Substitutions in a minibinder against a cupin domain-containing protein

The target is a cupin domain-containing protein from Actinomycetes.

Target sequence: MTAGSAPEFERVNLSAIPLDPVVAHAGQGTIRATTVVTGAQLAGGCNFIDVAELPPGTTIGAHRHTPAQEEFYLILAGRGLMRREDRTFEVGPGDLIRNPPGGLHGLSNTSDDVLRLFVFELSVGGDG

Starting binder sequence: SERAMREAKAAKIIERLNGTIEYGEEVAEKVSEEKAARVEALIAQARGYIAALEEEASEENLRKGDKFEKDMYKELLVILPGVHL

The predicted pose of the binder on its target:
């Protein structure tokens, strides 16, 4: 697809999508990631969907979101160490980790295998 | 009371607008002069919605502030695109 903005998709395979090198939130090393959809292409309160692969020893640096969003990490493969505020805990495939509005989080791949995750962010507000 | 509830909602929307202004300031530092000018215009509008909410937590001001905050944030993501994580 070569039009100015990508057409909406019905189905995409996240294992087949091209990834780009990035240093995430001043973290350690270079991870591979891309934005699957941006909020401008969405009808609802989702701000973006990202996918990422963290090689062993790399991180998404600890960072704080604004009070205007909440964000979710879904672990697709591999294992790592999640930070939420002043707590850390192990995560693995199938774990869904919520960072509430204004929250601080980060993720480290402390394992020997690639850590893969699916990320989406939602806007706070609207009528409850 | 109902007024107290609306004022509490206004405080939360103001907190969100302030957070999005801070993000906008970061975006403005990373983009071209033309895009930074657009970001500054968004910030000025956000401050207007804050002022209206501080003056009166009416249902109209609550809805306008809430909607503007969401629209502003989505526009900032377009102005500074890329992976966010």
């Amino acid at each position: 697809m070569t039009a100015g903005s990508a057409p909406e998709f019905e189905r995409v395979n996240l294992s087949a999508i091209p990834l780009d090198p990035v240093v995430a939130h001043a973290g350690q090393g270079t991870i591979r990631a891309t934005t699957v959809v941006t909020g401008a292409q969405l009808a609802g309160g989702c701000n973006f969907i990202d996918v990422a692969e963290l090689p062993p020893g790399t991180t998404i640096g600890a960072h704080r979101h604004t009070p205007a969003q909440e964000e979710f990490y879904l672990i697709l493969a591999g294992r790592g160490l999640m930070r939420r505020e002043d707590r850390t805990f192990e995560v693995g495939p199938g774990d869904l980790i919520r960072n509430p509005p204004g929250g601080l989080h980060g993720l480290s791949n402390t394992s020997d295998d690639v850590l893969r995750l699916f990320v989406f962010e939602l806007s706070v507000g609207g009528d409850g | 009371s109902e007024r107290a509830m609306r004022e509490a909602k206004a405080a939360k929307i103001i907190e969100r607008l302030n957070g999005t202004i801070e993000y906008g300031e970061e975006v403005a530092e990373k983009v071209s002069e033309e895009k930074a000018a657009r970001v500054e215009a968004l910030i000025a509008q956000a401050r207007g919605y804050i002022a209206a909410l501080e003056e009166e937590a009416s249902e109209e001001n609550l809805r306008k502030g809430d909607k503007f905050e969401k629209d502003m944030y989505k526009e900032l993501l377009v102005i500074l695109p890329g992976v966010h994580l």

Structures and outcomes here are computed, not measured, so read every effect on binding as a prediction.

What does V83N do in the binder's C-terminal loop? It is expected to hurt relative to the starting design, which remains the baseline. Valine rests against the target's A33, T34 and D50, whereas asparagine only grazes target V22. The binder's L85 also loses target V119. A polar amide seems a poor match for this small patch.

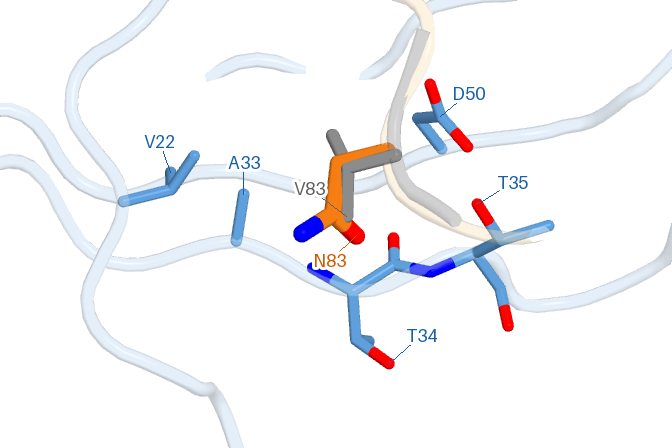
V83N with target V22, A33, T34 and D50, showing the old side chain in gray, the new one in orange and target residues in blue. Dashes in these pictures mark polar contacts in a single prediction; only those that persist from model to model count as bonds in the text.

How does K70E, a charge reversal in the binder's third helix, compare? Little change is expected, and the baseline stays. Lysine only brushes target V124, G125 and G126, and glutamate has no lasting contact, so the charge probably matters little here. Binder L85 again loses target V119.

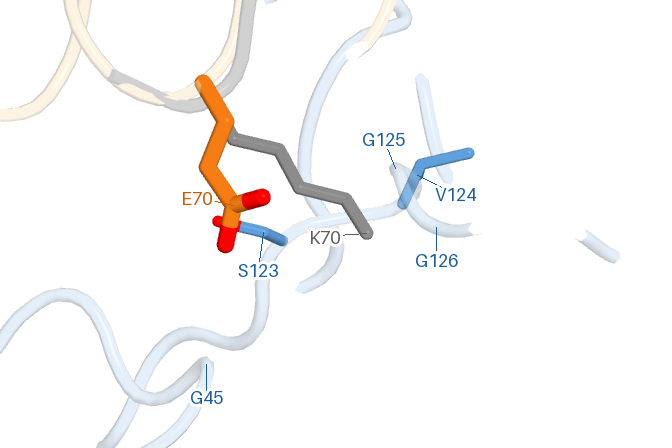
K70E near target S123, V124, G125 and G126.

What about V83Q, a longer amide in the loop? This is expected to hurt and is dropped. Glutamine gives up valine's contacts and skims target V22, V23 and H25. Some contacts form elsewhere, but binder G82 and H84 lose backbone hydrogen bonds to target T35 and D50, respectively, and L85 loses target V119. Both amides appear to unsettle the loop.

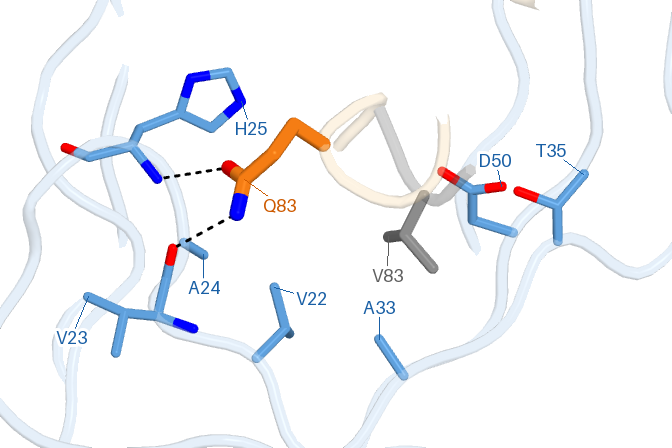
V83Q with target V22, H25, A33 and D50.

What happens with K70M+L85F, in the third helix and at the binder's last residue? The pair is expected to make little difference and is not kept. Methionine lies against target S123, G125 and G126. Phenylalanine retains leucine's contacts with target D50, I60 and V119 and reaches A24, I31 and A33, while a backbone hydrogen bond to target Y73 gives way to one with H25. The trial cannot separate the two effects.

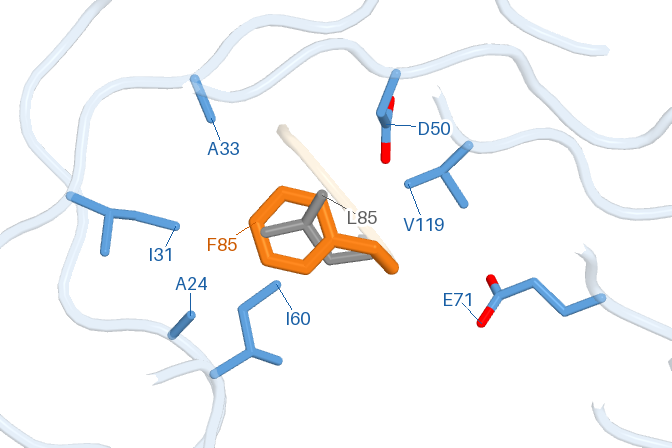
L85F among target A24, I31, A33, D50, I60 and V119.

How does R16F, in the binder's first helix, fare? It is expected to help and becomes the baseline. Arginine contacts target A68 and V124 and hydrogen-bonds to the V124 backbone. Phenylalanine loses that bond but covers P67 as well, and this nonpolar patch plausibly suits a hydrophobic side chain. Binder K70 now takes up a hydrogen bond to the target's V124 backbone and meets S123.

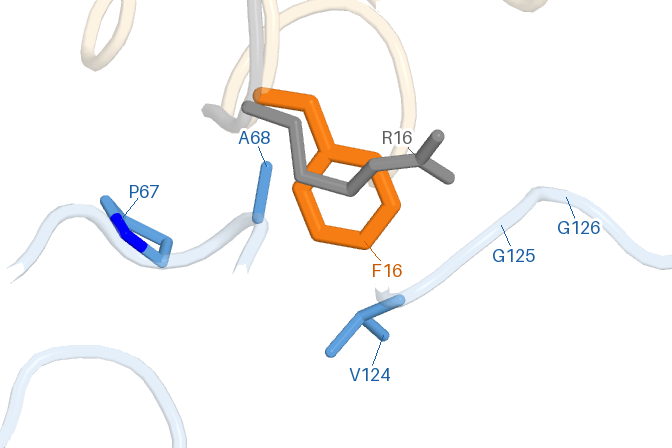
R16F beside target P67, A68 and V124.

What follows from L85N at the binder's tip? It is expected to hurt greatly, so leucine stays. Asparagine preserves the backbone hydrogen bonds to target D50, H63 and Y73, adds one to H65 and bonds to D50 through its side chain. It still touches I60 but loses V119. The extra bonds probably cannot repay the cost of burying an amide among nonpolar residues.

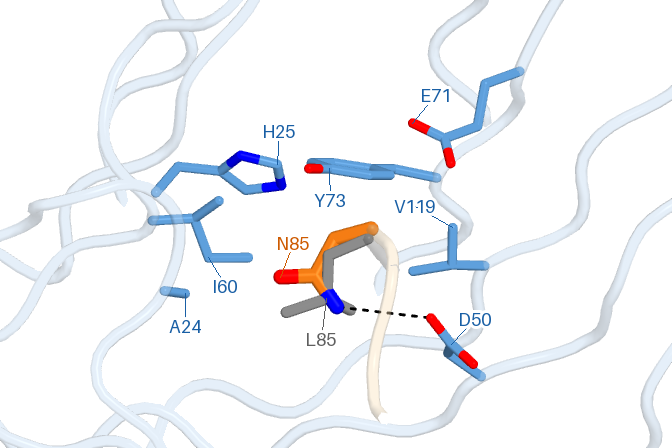
L85N with target D50, I60, Y73 and V119.

What does L85F do by itself on this baseline? The substitution is expected to hurt and is set aside. The ring keeps leucine's partners and adds target A24, I31, A33 and A52, plus a backbone hydrogen bond to H25. The contacts do not explain the decline, though crowding in the pocket is possible.

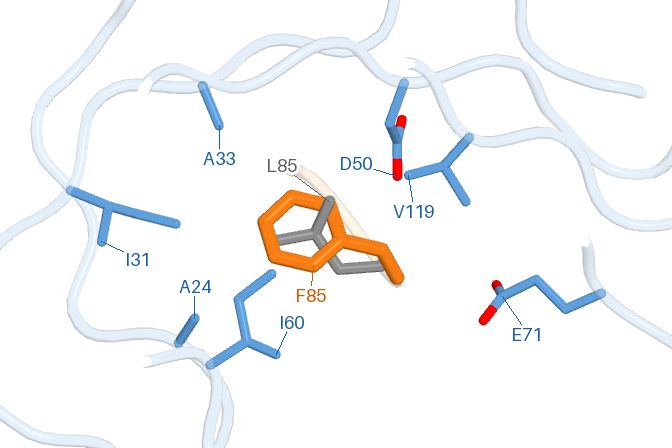
L85F surrounded by target A24, I31, A33, D50, I60 and V119.

Does F16M in the first helix change the prediction? It is expected to be roughly neutral, and F16 remains. Methionine covers target P67, A68 and V124 just as phenylalanine does, suggesting that the patch needs a sizable hydrophobic group but not necessarily a ring.

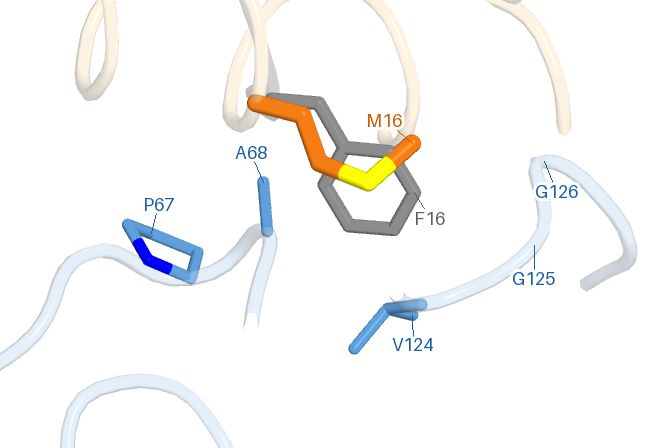
F16M beside target P67, A68 and V124.

How does the binder respond to K70I+L85D, in the third helix and at the tip? The pair is expected to hurt badly and is discarded. The model cannot place this binder reliably, so its contacts are unknown. Isoleucine cannot make lysine's hydrogen bond to target V124, and aspartate would bring negative charge near target D50. Either could contribute.

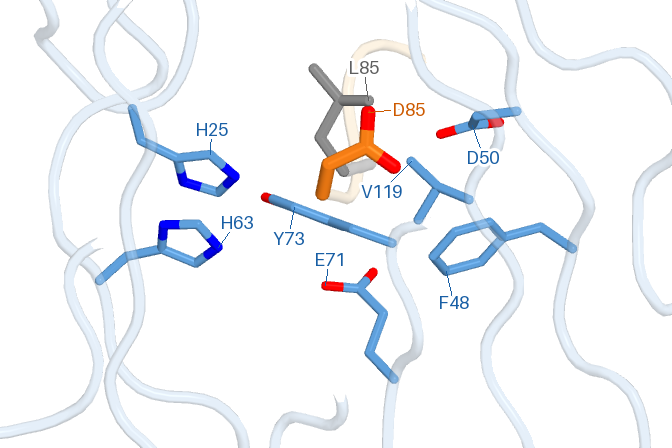
L85D with target D50, H63, E71, Y73 and V119.

What is the effect of Y23S in the first helix? Serine is expected to hurt, leaving the baseline as it is. Both side chains only graze target T66, and binder K12 gains a contact with target G126, so the contacts offer no explanation. Tyrosine may support the binder's own fold, as serine is small and a weak helix former.

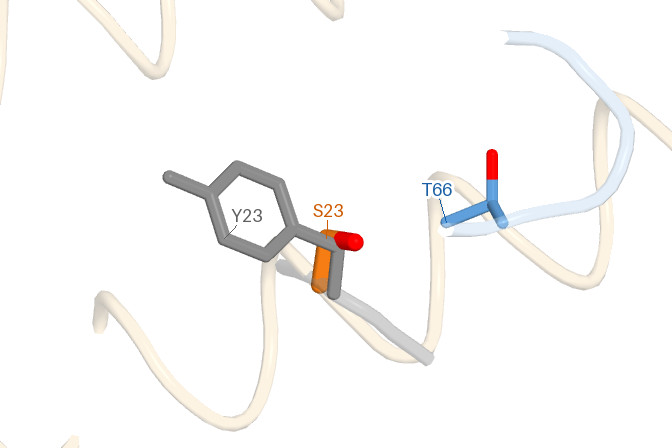
Y23S near target T66.

What if those helix and tip positions change together, as Y23H+L85F? This is expected to hurt a great deal and is not adopted. Histidine loses tyrosine's faint contact with target T66. Phenylalanine reaches target I31, A33 and A52 but lacks leucine's backbone hydrogen bond to D50, and binder H84 loses its bond to target H25. L85F alone is a milder predicted setback, so histidine probably adds to the cost.

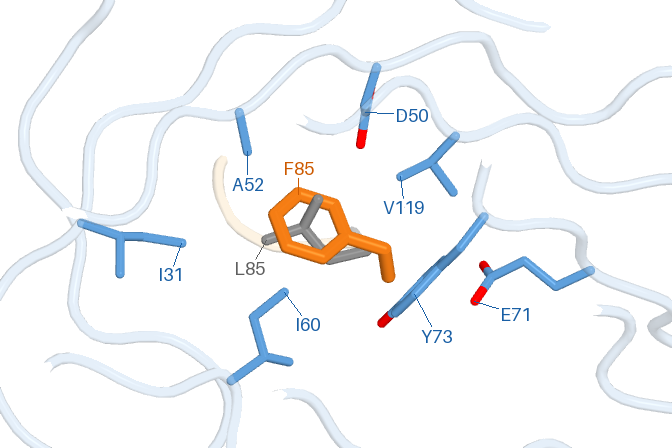
L85F with target I31, D50, A52, I60, Y73 and V119.

Does V78I in the third helix matter? No real change is expected, and valine stays. Neither side chain keeps a steady contact with the target, so an extra methylene group probably has little to act on.

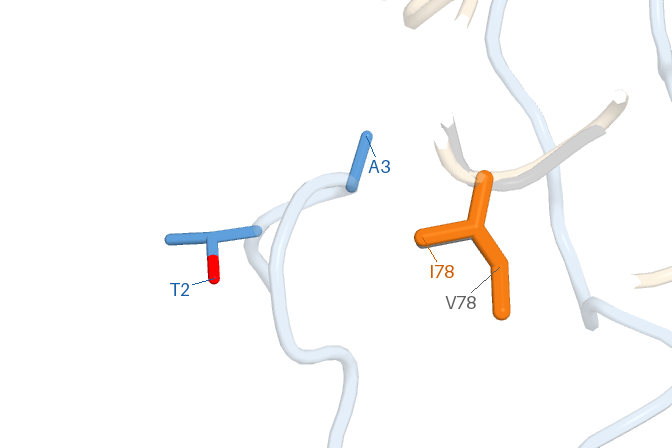
V78I with target T2 and A3.

What comes of K74L+V83P, in the third helix and the loop? Together they are expected to help, and both join R16F in the baseline. Leucine sits against target G39, as lysine does on the previous baseline. Proline keeps valine's contacts with target A33 and T34 but gives up V22 and D50. It may stiffen the loop in a useful shape, and leucine may suit G39 better than a charged residue, but neither substitution can be credited alone.

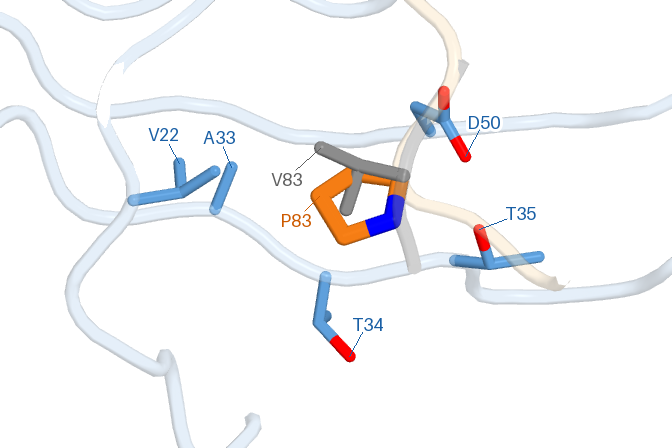
V83P with target V22, A33, T34 and D50.

How does E69I in the third helix turn out? It is expected to hurt severely and is dropped. Glutamate just brushes target A68, while isoleucine presses against T66, and the binder shifts on the target. Binder F16 leaves target A68 and V124 for G102, and binder E15 trades target P67 for a salt bridge with R64. The new hydrophobic group seems to favor a placement that sacrifices the patch under F16.

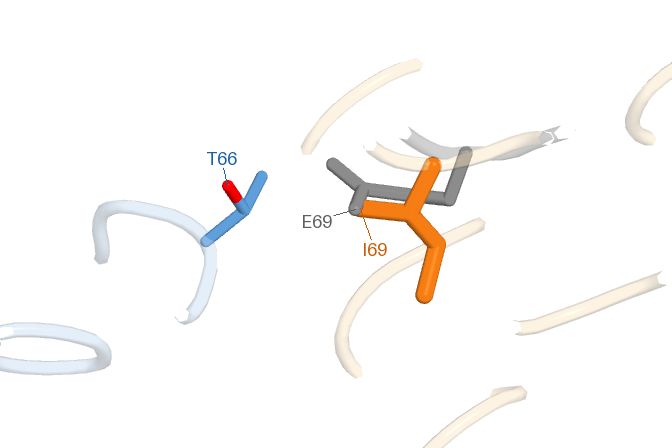
E69I near target T66, with the old binder laid onto the new pose.

What does G19R+L85W do, adding bulk in the first helix and at the tip? The combination is expected to hurt greatly, so the baseline stands. Arginine lies on target T66 and P67, which glycine hardly reaches. Tryptophan touches much more of the pocket, including target F48, A52 and L117. However, binder E15, Y73 and L77 lose their packing with target P67, E121 and N47, respectively. Either large side chain may be nudging the helices out of place.

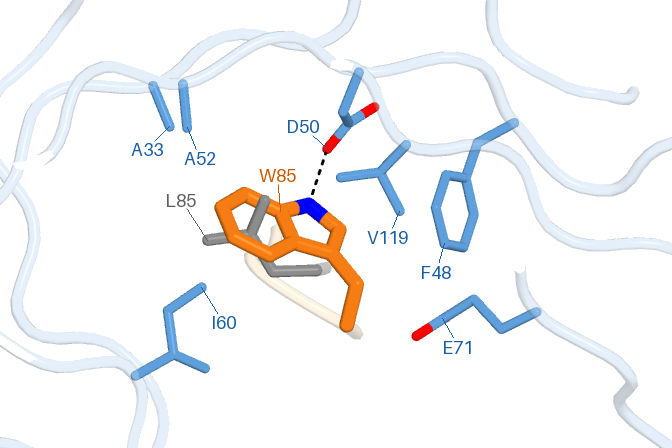
L85W among target A33, F48, D50, A52, I60 and V119.

How does F16V+Y23Q, both in the first helix, compare? It is expected to hurt substantially and is not kept. Valine retains target P67 and A68 but misses V124, while glutamine skims T66 and Q69. Binder D66 and K70 lose their hydrogen bonds to the backbone of target G126 and V124. Valine may be too short for the patch, though losing tyrosine could also contribute.

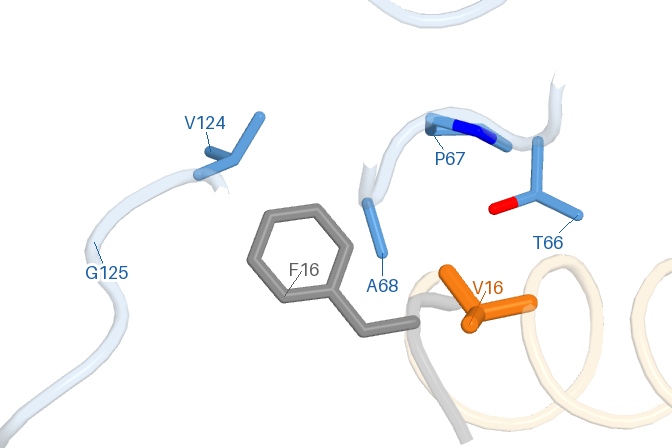
F16V beside target P67, A68 and V124.

The best design carries R16F+K74L+V83P and is predicted to bind far better than the start, with a confidently modeled interface.

Its sequence: SERAMREAKAAKIIEFLNGTIEYGEEVAEKVSEEKAARVEALIAQARGYIAALEEEASEENLRKGDKFEKDMYLELLVILPGPHL

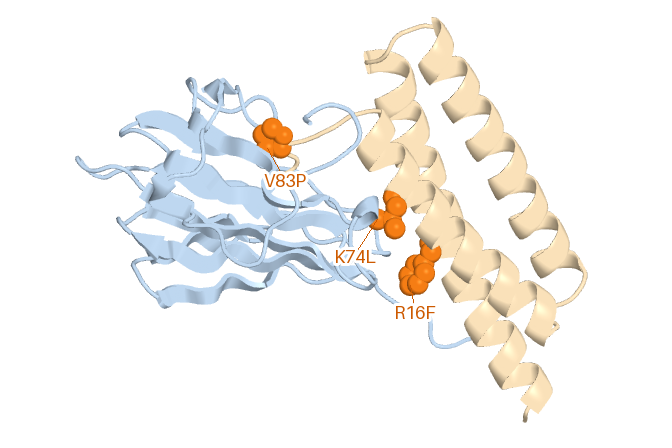
The whole final complex, with the target pale blue, the binder pale orange and side chains that differ from the start as orange spheres.

The predictions favor a binder whose C-terminal loop reaches into the target's pocket. There the backbone of binder H84 and L85 hydrogen-bonds to target H25, D50, H63 and Y73, and leucine is the preferred side chain at 85, beside target I60. Binder position 83 favors a compact nonpolar residue against target A33 and T34, with proline doing well alongside leucine at 74. Binder position 16 favors phenylalanine or methionine, spanning target P67, A68 and V124.

In the third helix, binder D66 and K70 hydrogen-bond to the backbone of target G126 and V124, binder Y73 bonds to target E121, and binder L77 meets target N47, although of these only position 70 is varied. The predictions favor keeping binder Y23 and E69 despite their slight contacts. They argue against amides at 83, polar or aromatic residues at 85, and added contacts that displace the rest of the interface.